Target, a DUF1579 domain-containing protein: MEPDKSNECPLHGAGVSAQSMVGRRLAEVVGSWHMYGSAAPAGPLDVWLIDDRGAAIHLTTGSDWCLIIEASKPHAGYDMGDSGRVTVGTIGEETPFADHIGEDVLEVREEYALNTGRVALELAFPTGRVRCESWAGDLRLTSV

Starting binder, a 64-residue minibinder: MKLEELPKEVQESFKEVVDEYKLSDEEKEGLLIWIELKVGPRGIDNVSIDEYRMIIDNFKKKLR

Structure prediction before any mutation:
């Protein structure tokens, strides 16, 4: 029986299994934002979930609209010249994850699409759930 | 970033989308921003031509 490759992102691979997050305590959330002109960013480009031992899980969207999950630390912000800049910093109260700092991840659920790979992740915390998804190549975070 | 900084094959793909969809100057800038954000901290030279084409193709799906 041949393995089913339709669940793997063709450009970015499988990354890290979301199951590795179960039992880890969320200690900090770091995000990145595209700052351009005077408009407030719609949402972050990247999110890093940092547990109480300092290990980071990076969530972002791939060029093929998959949801990337990988074990990597936040990068520095960078300048884009006339196109603005990317800033990186600890997320305040504007993310669904803010309500879950100090909570253990109880359960995760991944969603896949044919020929894209993983497209969504739900994390269950004692006080609620957060859905992370690639929405037309944009990272979208919602309480569910 | 500037269009001229991208690989030649990517510049050609960019121009094809501009011509096909009659992109305004604002939309052209939006596509360049989209490309730079998907390249991210990797840098222009660390992204394959196939990935660049997918970035551009997916921008087309955001157009009306």
């Amino acid at each position: 029986m041949e393995p089913d490759k339709s669940n793997e992102c063709p450009l970015h691979g499988a990354g890290v299994s979301a199951q590795s997050m179960v039992g880890r305590r969320l200690a900090e959330v770091v995000g990145s934002w595209h700052m351009y002109g005077s408009a407030a960013p719609a949402g972050p480009l990247d999110v890093w979930l940092i547990d109480d031992r300092g290990a980071a899980i990076h969530l972002t969207t791939g060029s093929d609209w998959c949801l990337i999950i990988e074990a990597s630390k936040p990068h520095a912000g960078y300048d884009m010249g006339d196109s603005g800049r990317v800033t990186v910093g600890t997320i305040g109260e504007e993310t669904p994850f803010a309500d879950h700092i100090g909570e253990d991840v109880l359960e995760v659920r991944e969603e896949y699409a044919l020929n894209t790979g993983r497209v969504a992740l739900e994390l269950a915390f004692p006080t609620g759930r957060v859905r992370c998804e690639s929405w037309a190549g944009d990272l979208r975070l919602t309480s569910v | 970033m500037k269009l001229e900084e991208l690989p030649k094959e990517v510049q050609e793909s960019f121009k094809e989308v501009v011509d096909e969809y009659k992109l305004s100057d604002e939309e052209k800038e939006g596509l360049l921003i989209w490309i730079e954000l998907k390249v991210g901290p990797r840098g222009i030279d660390n992204v394959s031509i196939d990935e660049y084409r997918m970035i551009i193709d997916n921008f087309k799906k955001k157009l009306r």

The site was made of strands and loops. The binder's second helix lay against target His34, Tyr36, Leu45, Met80 and Ser83 and reached Thr61 and Gly137, while the following loop touched target His75 and Tyr78. The third helix met target Leu11, Ser63, Asp64, Trp65, Ala136 and Asp138.

Every structure and outcome here was computed, and none was measured. Each trial mutated the best binder so far, called the parent, and was compared with it.

## Trial 1: Lys15 to Asn

Binder Lys15, in the first helix, had no steady contact with the target. Changing it to Asn left predicted binding about the same. Asn15 made no lasting contact either, and although binder Ile33 lost its packing against target His34, that had no apparent cost. The parent stayed.

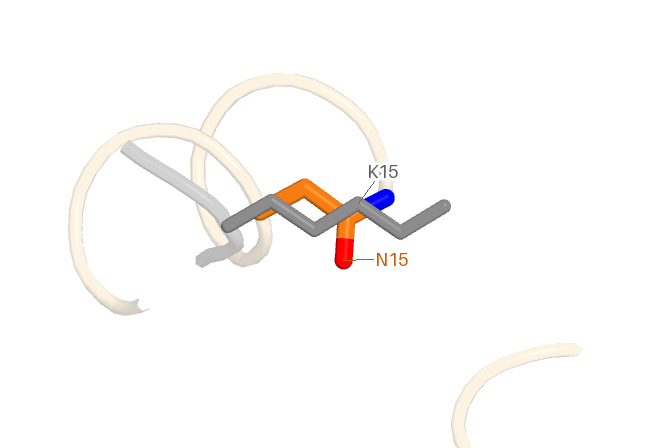
Lys15 to Asn, with the old side chain gray and the new one orange; target residues, blue in close-ups, are too distant to appear. These views use one predicted model apiece and draw its polar contacts as dashes; the discussion ignores those that don't recur across predictions.

## Trial 2: Leu37 to Ile and Arg42 to Trp

Binder Leu37, in the second helix, packed against target His34, Leu45 and Met80, while loop residue Arg42 only grazed target Ser63. Together the mutations were predicted to diminish binding and were dropped. The binder could no longer be placed with confidence, so no new contacts could be read. Ile branches closer to the backbone than Leu and may have fitted poorly, but the bulky Trp could also have been responsible.

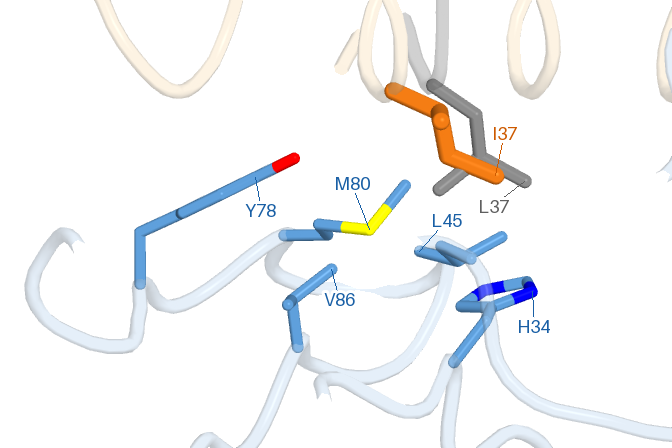
Leu37 to Ile, with target His34, Leu45, Tyr78, Met80 and Val86.

## Trial 3: Leu37 to Ala

Binder Leu37 was now mutated alone, from the same position against target His34, Leu45 and Met80. The modelled interaction got much weaker, and the parent was retained. Again the binder's placement was uncertain. Ala offers only a methyl group, so it probably left a largely hydrophobic pocket unfilled.

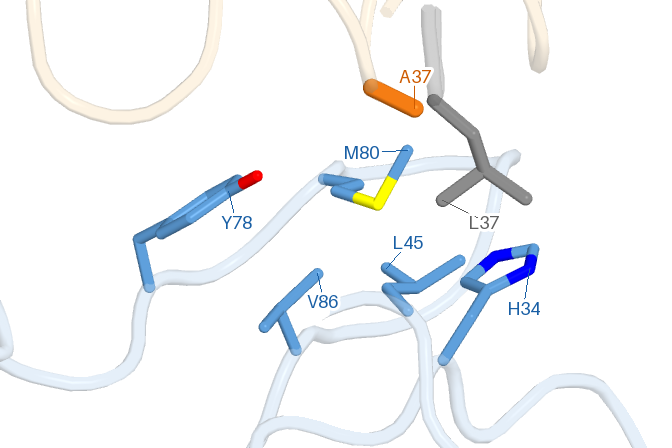
Leu37 to Ala, beside target His34, Leu45, Tyr78, Met80 and Val86.

## Trial 4: Val18 to Ala and Met54 to Ile

Binder Val18, in the first helix, held no steady target contact, whereas Met54, in the third, rested on target Leu11, Ser63 and Asp64. The pair was predicted to boost binding, and this design became the parent. Ala18 stayed clear of the target, and Ile54 kept Leu11 and Asp64 but lost Ser63. The contacts did not explain the gain. Ile is less flexible than Met and may cost less to fix in place, but neither mutation was tested alone.

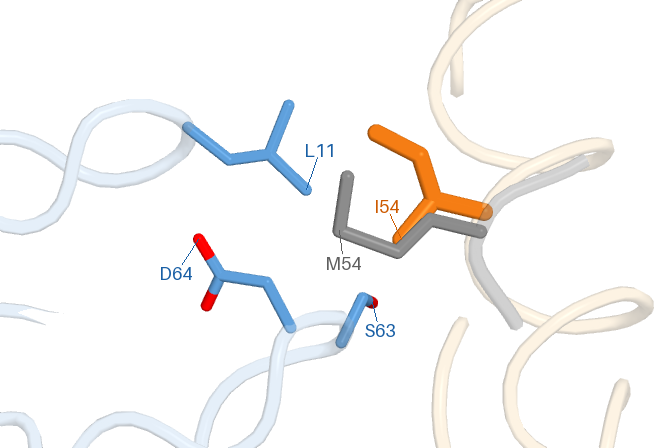
Met54 to Ile, with target Leu11, Ser63 and Asp64.

## Trial 5: Lys62 to Ile

Near the end of the third helix, binder Lys62 hydrogen-bonded to the backbone of target Ala136 and formed a salt bridge with Asp138. With Ile there, the modelled interaction held roughly steady, so the parent stood. Ile62 gave up both polar links and packed against target Trp65, while binder Trp34 lost touch with target Gly137. The new hydrophobic contact may have offset those losses.

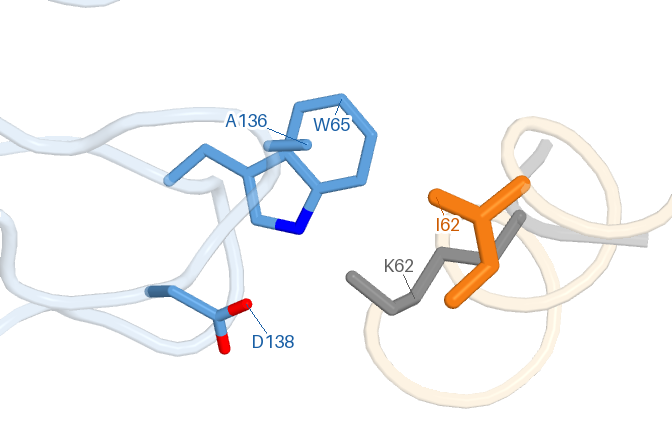
Lys62 to Ile, near target Trp65, Ala136 and Asp138.

## Trial 6: Pro41 to Ile

Binder Pro41, in the loop after the second helix, leaned on target His75 and Tyr78. Substituting Ile made little difference to predicted binding and was not adopted. Ile41 touched the same rings, and binder Lys38 gained a hydrogen bond to the backbone of target Thr61. Either nonpolar side chain apparently served this patch.

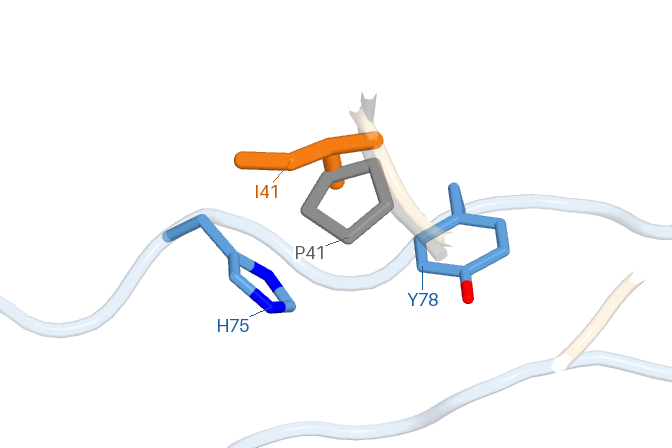
Pro41 to Ile, with target His75 and Tyr78.

## Trial 7: Glu36 to Asp and Lys62 to Arg

Binder Glu36, in the second helix, packed against target Met80, and Lys62 again engaged target Ala136 and Asp138. The modelled interaction got weaker, and both mutations were discarded. Each new residue kept its predecessor's contacts, but binder Leu37 came away from target Leu45. The shorter Asp, which also favors helices less than Glu, may have disturbed its neighbor, though a contribution from Arg62 could not be excluded.

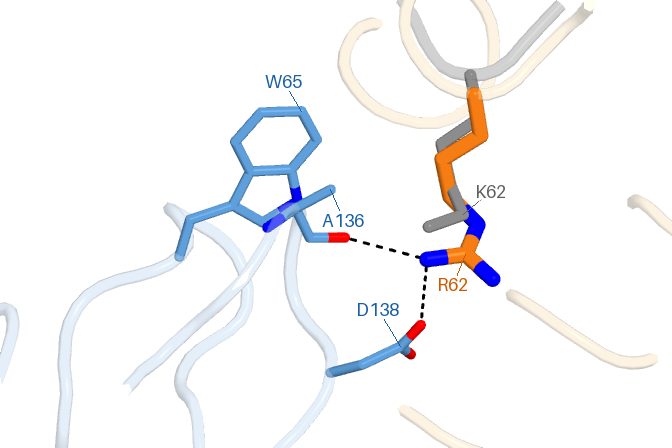
Lys62 to Arg, with target Trp65, Ala136 and Asp138.

## Trial 8: Glu36 to Gln

Binder Glu36, still lying against target Met80, was replaced on its own by Gln. This was predicted to boost binding and was carried forward. Gln36 kept the Met80 contact and added a hydrogen bond to target Ser83. Elsewhere, binder Trp34 gained packing with target Trp65, and binder Lys38 with target Ser63. Gln has the reach of Glu but is neutral and can donate hydrogen bonds, which probably suited a spot beside nonpolar Met80 and near the target's acidic Asp79.

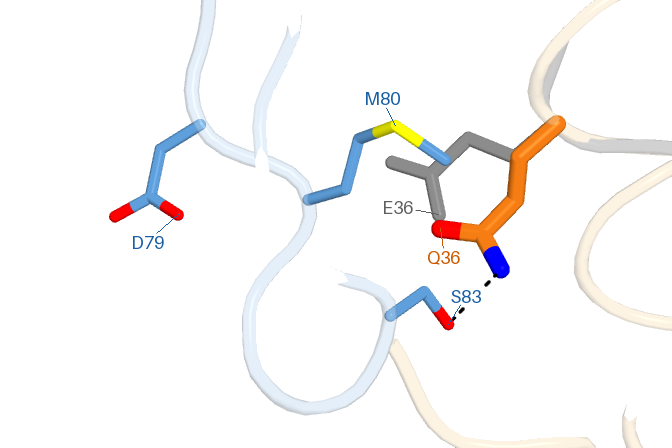
Glu36 to Gln, beside target Asp79, Met80 and Ser83.

## Trial 9: Lys38 to Asp

From the second helix, binder Lys38 hydrogen-bonded to target Thr61 and the Gly137 backbone, and touched Ser63. Asp made the modelled interaction weaker and was not kept. Asp38 lost Thr61 and Gly137 and bonded instead to the side chain and backbone of Ser63. Binder Trp34 and Asn58 also gained contacts with that serine, while binder Glu51 lost it and Trp34 left target Trp65. A short carboxylate cannot donate a hydrogen bond to a backbone carbonyl as Lys can, and the rearrangement around Ser63 apparently did not compensate.

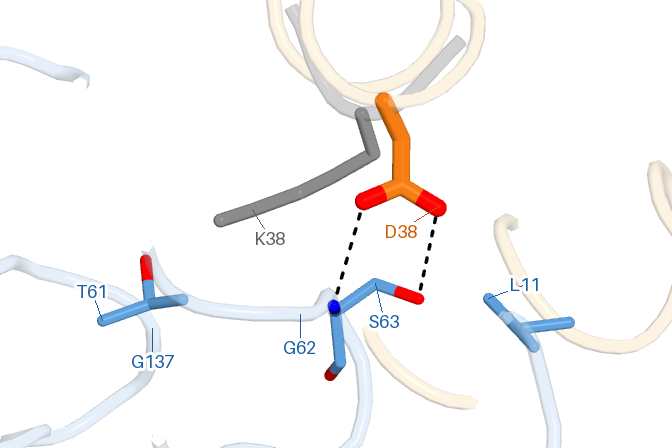
Lys38 to Asp, with target Leu11, Thr61, Gly62, Ser63 and Gly137.

## Trial 10: Asn58 to Tyr

Binder Asn58, in the third helix, hydrogen-bonded to the backbone of target Ser63 and packed against Trp65. With Tyr in its place the modelled interaction got stronger, giving a new parent. Tyr58 gave up the hydrogen bond but lay against both Asp64 and Trp65, and binder Ile54 regained contact with target Ser63. The broad aromatic ring probably covered this surface better than the small amide had.

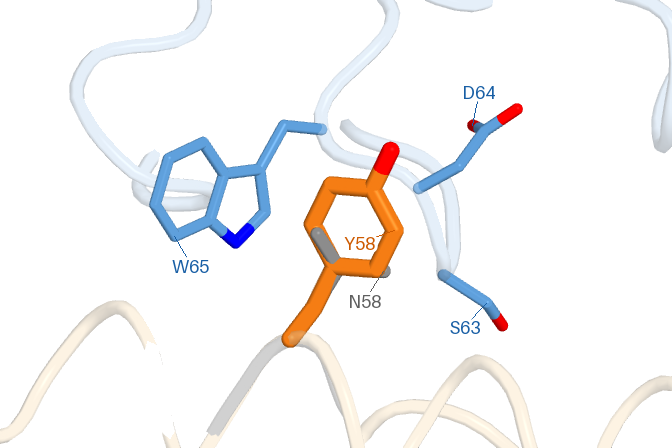
Asn58 to Tyr, with target Ser63, Asp64 and Trp65.

## Trial 11: Glu12 to Asp

Binder Glu12 sat in the first helix with no regular target partner. Shortening it to Asp left predicted binding essentially unchanged, and the parent remained. Asp12 kept the charge and likewise stayed off the target. A hydrogen bond appeared between the backbone of binder Met1 and target Ser83, without evident benefit.

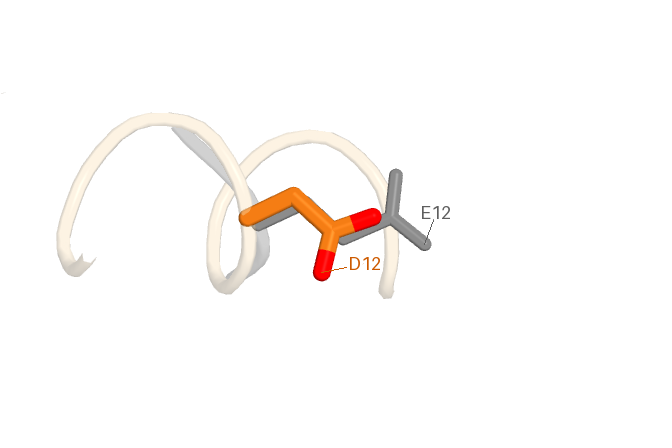
Glu12 to Asp, with no target residue near enough to show.

## Trial 12: Arg53 to Lys

Although in the third helix, binder Arg53 made no lasting target contact. The modelled interaction was about as strong with Lys, which was not taken forward. Lys53 also stayed off the target, so this conservative swap probably had little to disturb. Binder Met1 gained a backbone hydrogen bond to target Ser83, and binder Ile54 slipped off target Ser63.

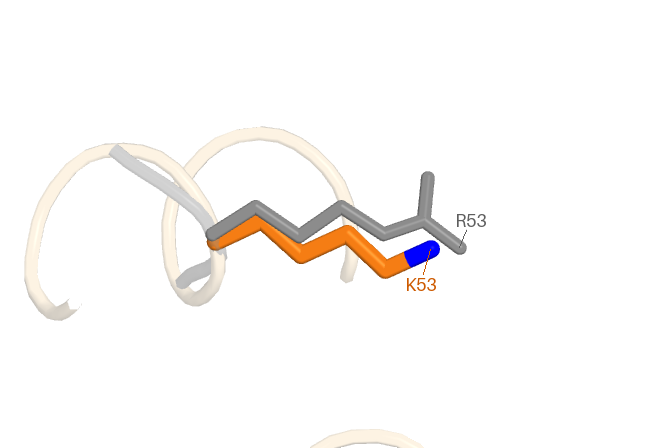
Arg53 to Lys, with no target residue in range.

## Trial 13: Ser13 to Phe and Glu29 to Ser

Binder Ser13, in the first helix, had no steady target partner. Glu29, in the second, now packed against and hydrogen-bonded to target Tyr36. The combination was predicted to diminish binding and was set aside. Neither new residue held a target contact, and binder Gln36 lost its bond to target Ser83, which binder Ile33 now touched. Ser was probably too short to reach the tyrosine, although Phe13 might also have upset the binder's own packing.

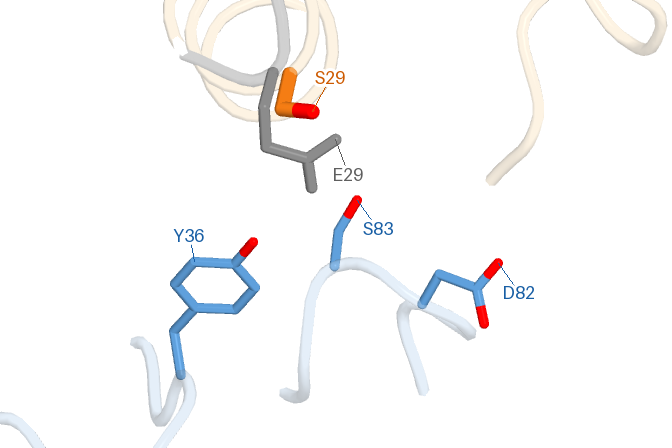
Glu29 to Ser, with target Tyr36, Asp82 and Ser83.

## Trial 14: Glu5 to Asp and Tyr52 to Leu

Neither binder Glu5, in the opening loop, nor Tyr52, in the third helix, consistently touched the target. Predicted binding hardly moved, so the parent was kept. The replacements also stayed off the target. Binder Trp34 lost target Trp65 and binder Ile54 lost target Ser63, suggesting that these contacts mattered little here.

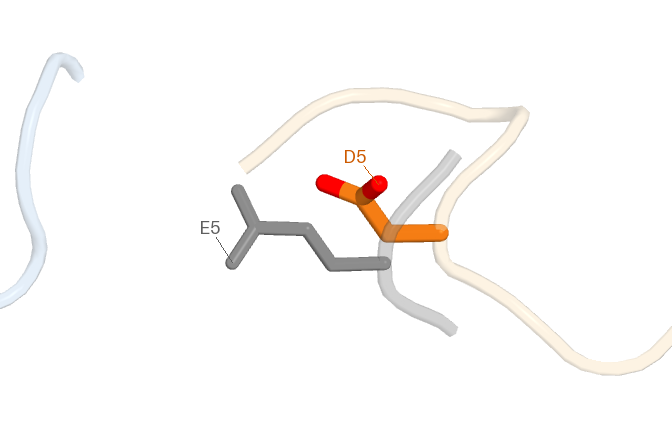
Glu5 to Asp, with no target residue close enough to draw.

## Trial 15: Gln36 to Tyr and Glu51 to Met

Binder Gln36 packed against target Met80 and bonded to Ser83. Glu51, in the third helix, touched target Leu11 and Ser63 and hydrogen-bonded to the latter. The modelled interaction got far weaker, and the pair was dropped. The new binder Tyr36 only brushed Met80, and Met51 scarcely reached Ser63. Binder Ile54 also lost target Asp64, and binder Ile55 lost Ser63. Removing hydrogen bonds from both helices probably loosened the interface, but the mutations' separate shares were unknown.

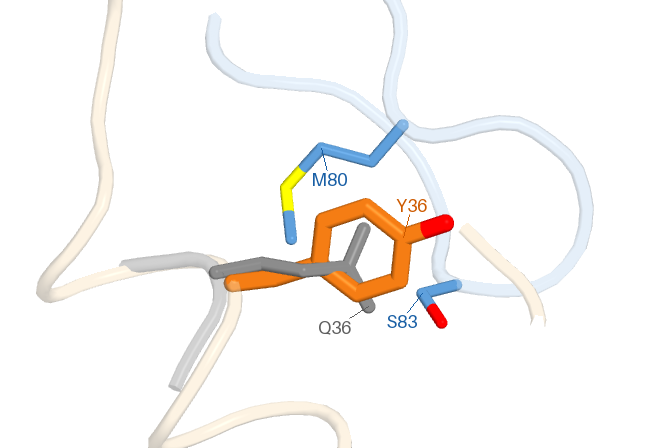
Gln36 to Tyr, with target Met80 and Ser83.

## Trial 16: Lys15 to Asn

This mutation was repeated in the current parent, where binder Lys15 still had no steady target contact. Once more the modelled interaction was little changed, and the parent stayed. Asn15 found no partner, consistent with a position outside the interface.

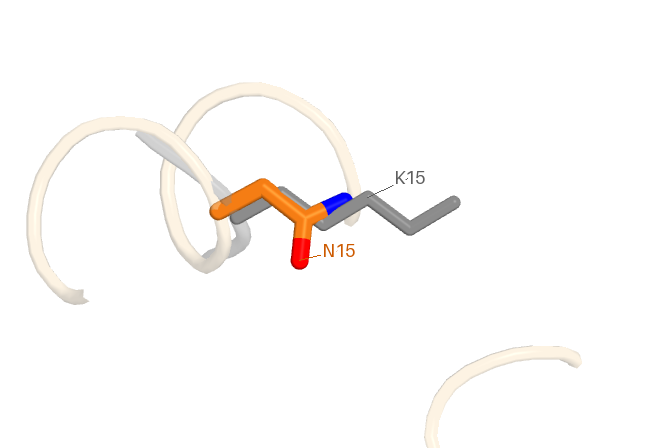
Lys15 to Asn, with no target residue nearby to draw.

## Trial 17: Met1 to Gln and Glu51 to Ser

Binder Met1 shared a backbone-to-backbone hydrogen bond with target Met80, while Glu51 packed against target Leu11 and Ser63 and bonded to the serine. These mutations were predicted to diminish binding and were not retained. Gln1 preserved the backbone bond, but Ser51 touched only Leu11. Binder Ile54 lost target Leu11 and Asp64, while binder Tyr58 gained target Ser63. The shortened side chain at 51 was the likelier cause, though it was not isolated.

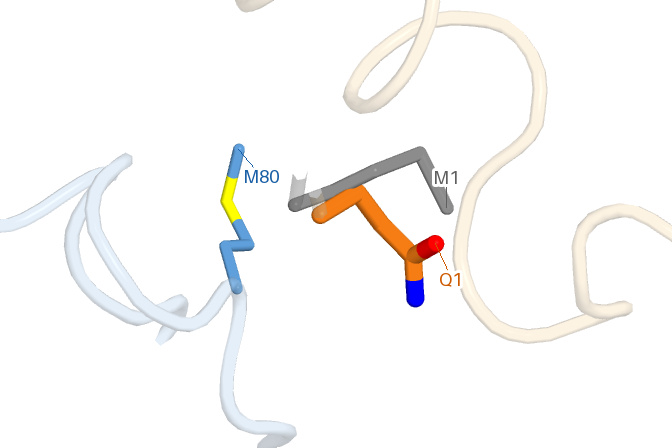
Met1 to Gln, with target Met80.

## The resulting binder

The best design was the parent from trial 10: MKLEELPKEVQESFKEVADEYKLSDEEKEGLLIWIQLKVGPRGIDNVSIDEYRIIIDYFKKKLR

It carried Val18 to Ala, Glu36 to Gln, Met54 to Ile and Asn58 to Tyr. Its modelled interaction was far stronger than that of the starting binder, and its interface was predicted with confidence.

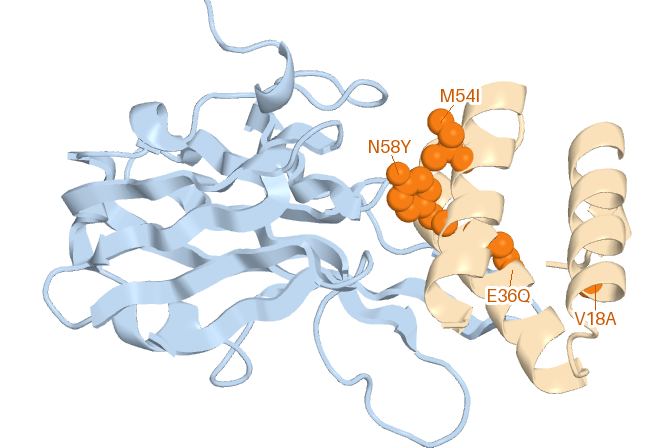
The whole final complex, with the target pale blue, the binder pale orange and the side chains that differ from the start as orange spheres.

## What the target wants

On the binder's second helix, the predictions favored Leu37 filling the pocket at target His34, Leu45 and Met80, and a neutral amide at 36 reaching target Met80 and Ser83. They also favored a long, positive hydrogen-bond donor at 38 for target Thr61 and Gly137. On the third helix, they favored an aromatic ring at 58 against target Asp64 and Trp65.

With less certainty, because the mutations came in pairs, they favored binder Ile54 against target Leu11, Glu29 for target Tyr36 and Glu51 for target Ser63. Binder positions 41 and 62 tolerated Ile, and the mutations confined to positions outside the interface changed little.

The predictions argued most clearly against shrinking binder Leu37 or putting a short acid at 38. More tentatively, they disfavored Asp or Tyr at 36 and giving up the hydrogen bonds made by Glu29 and Glu51.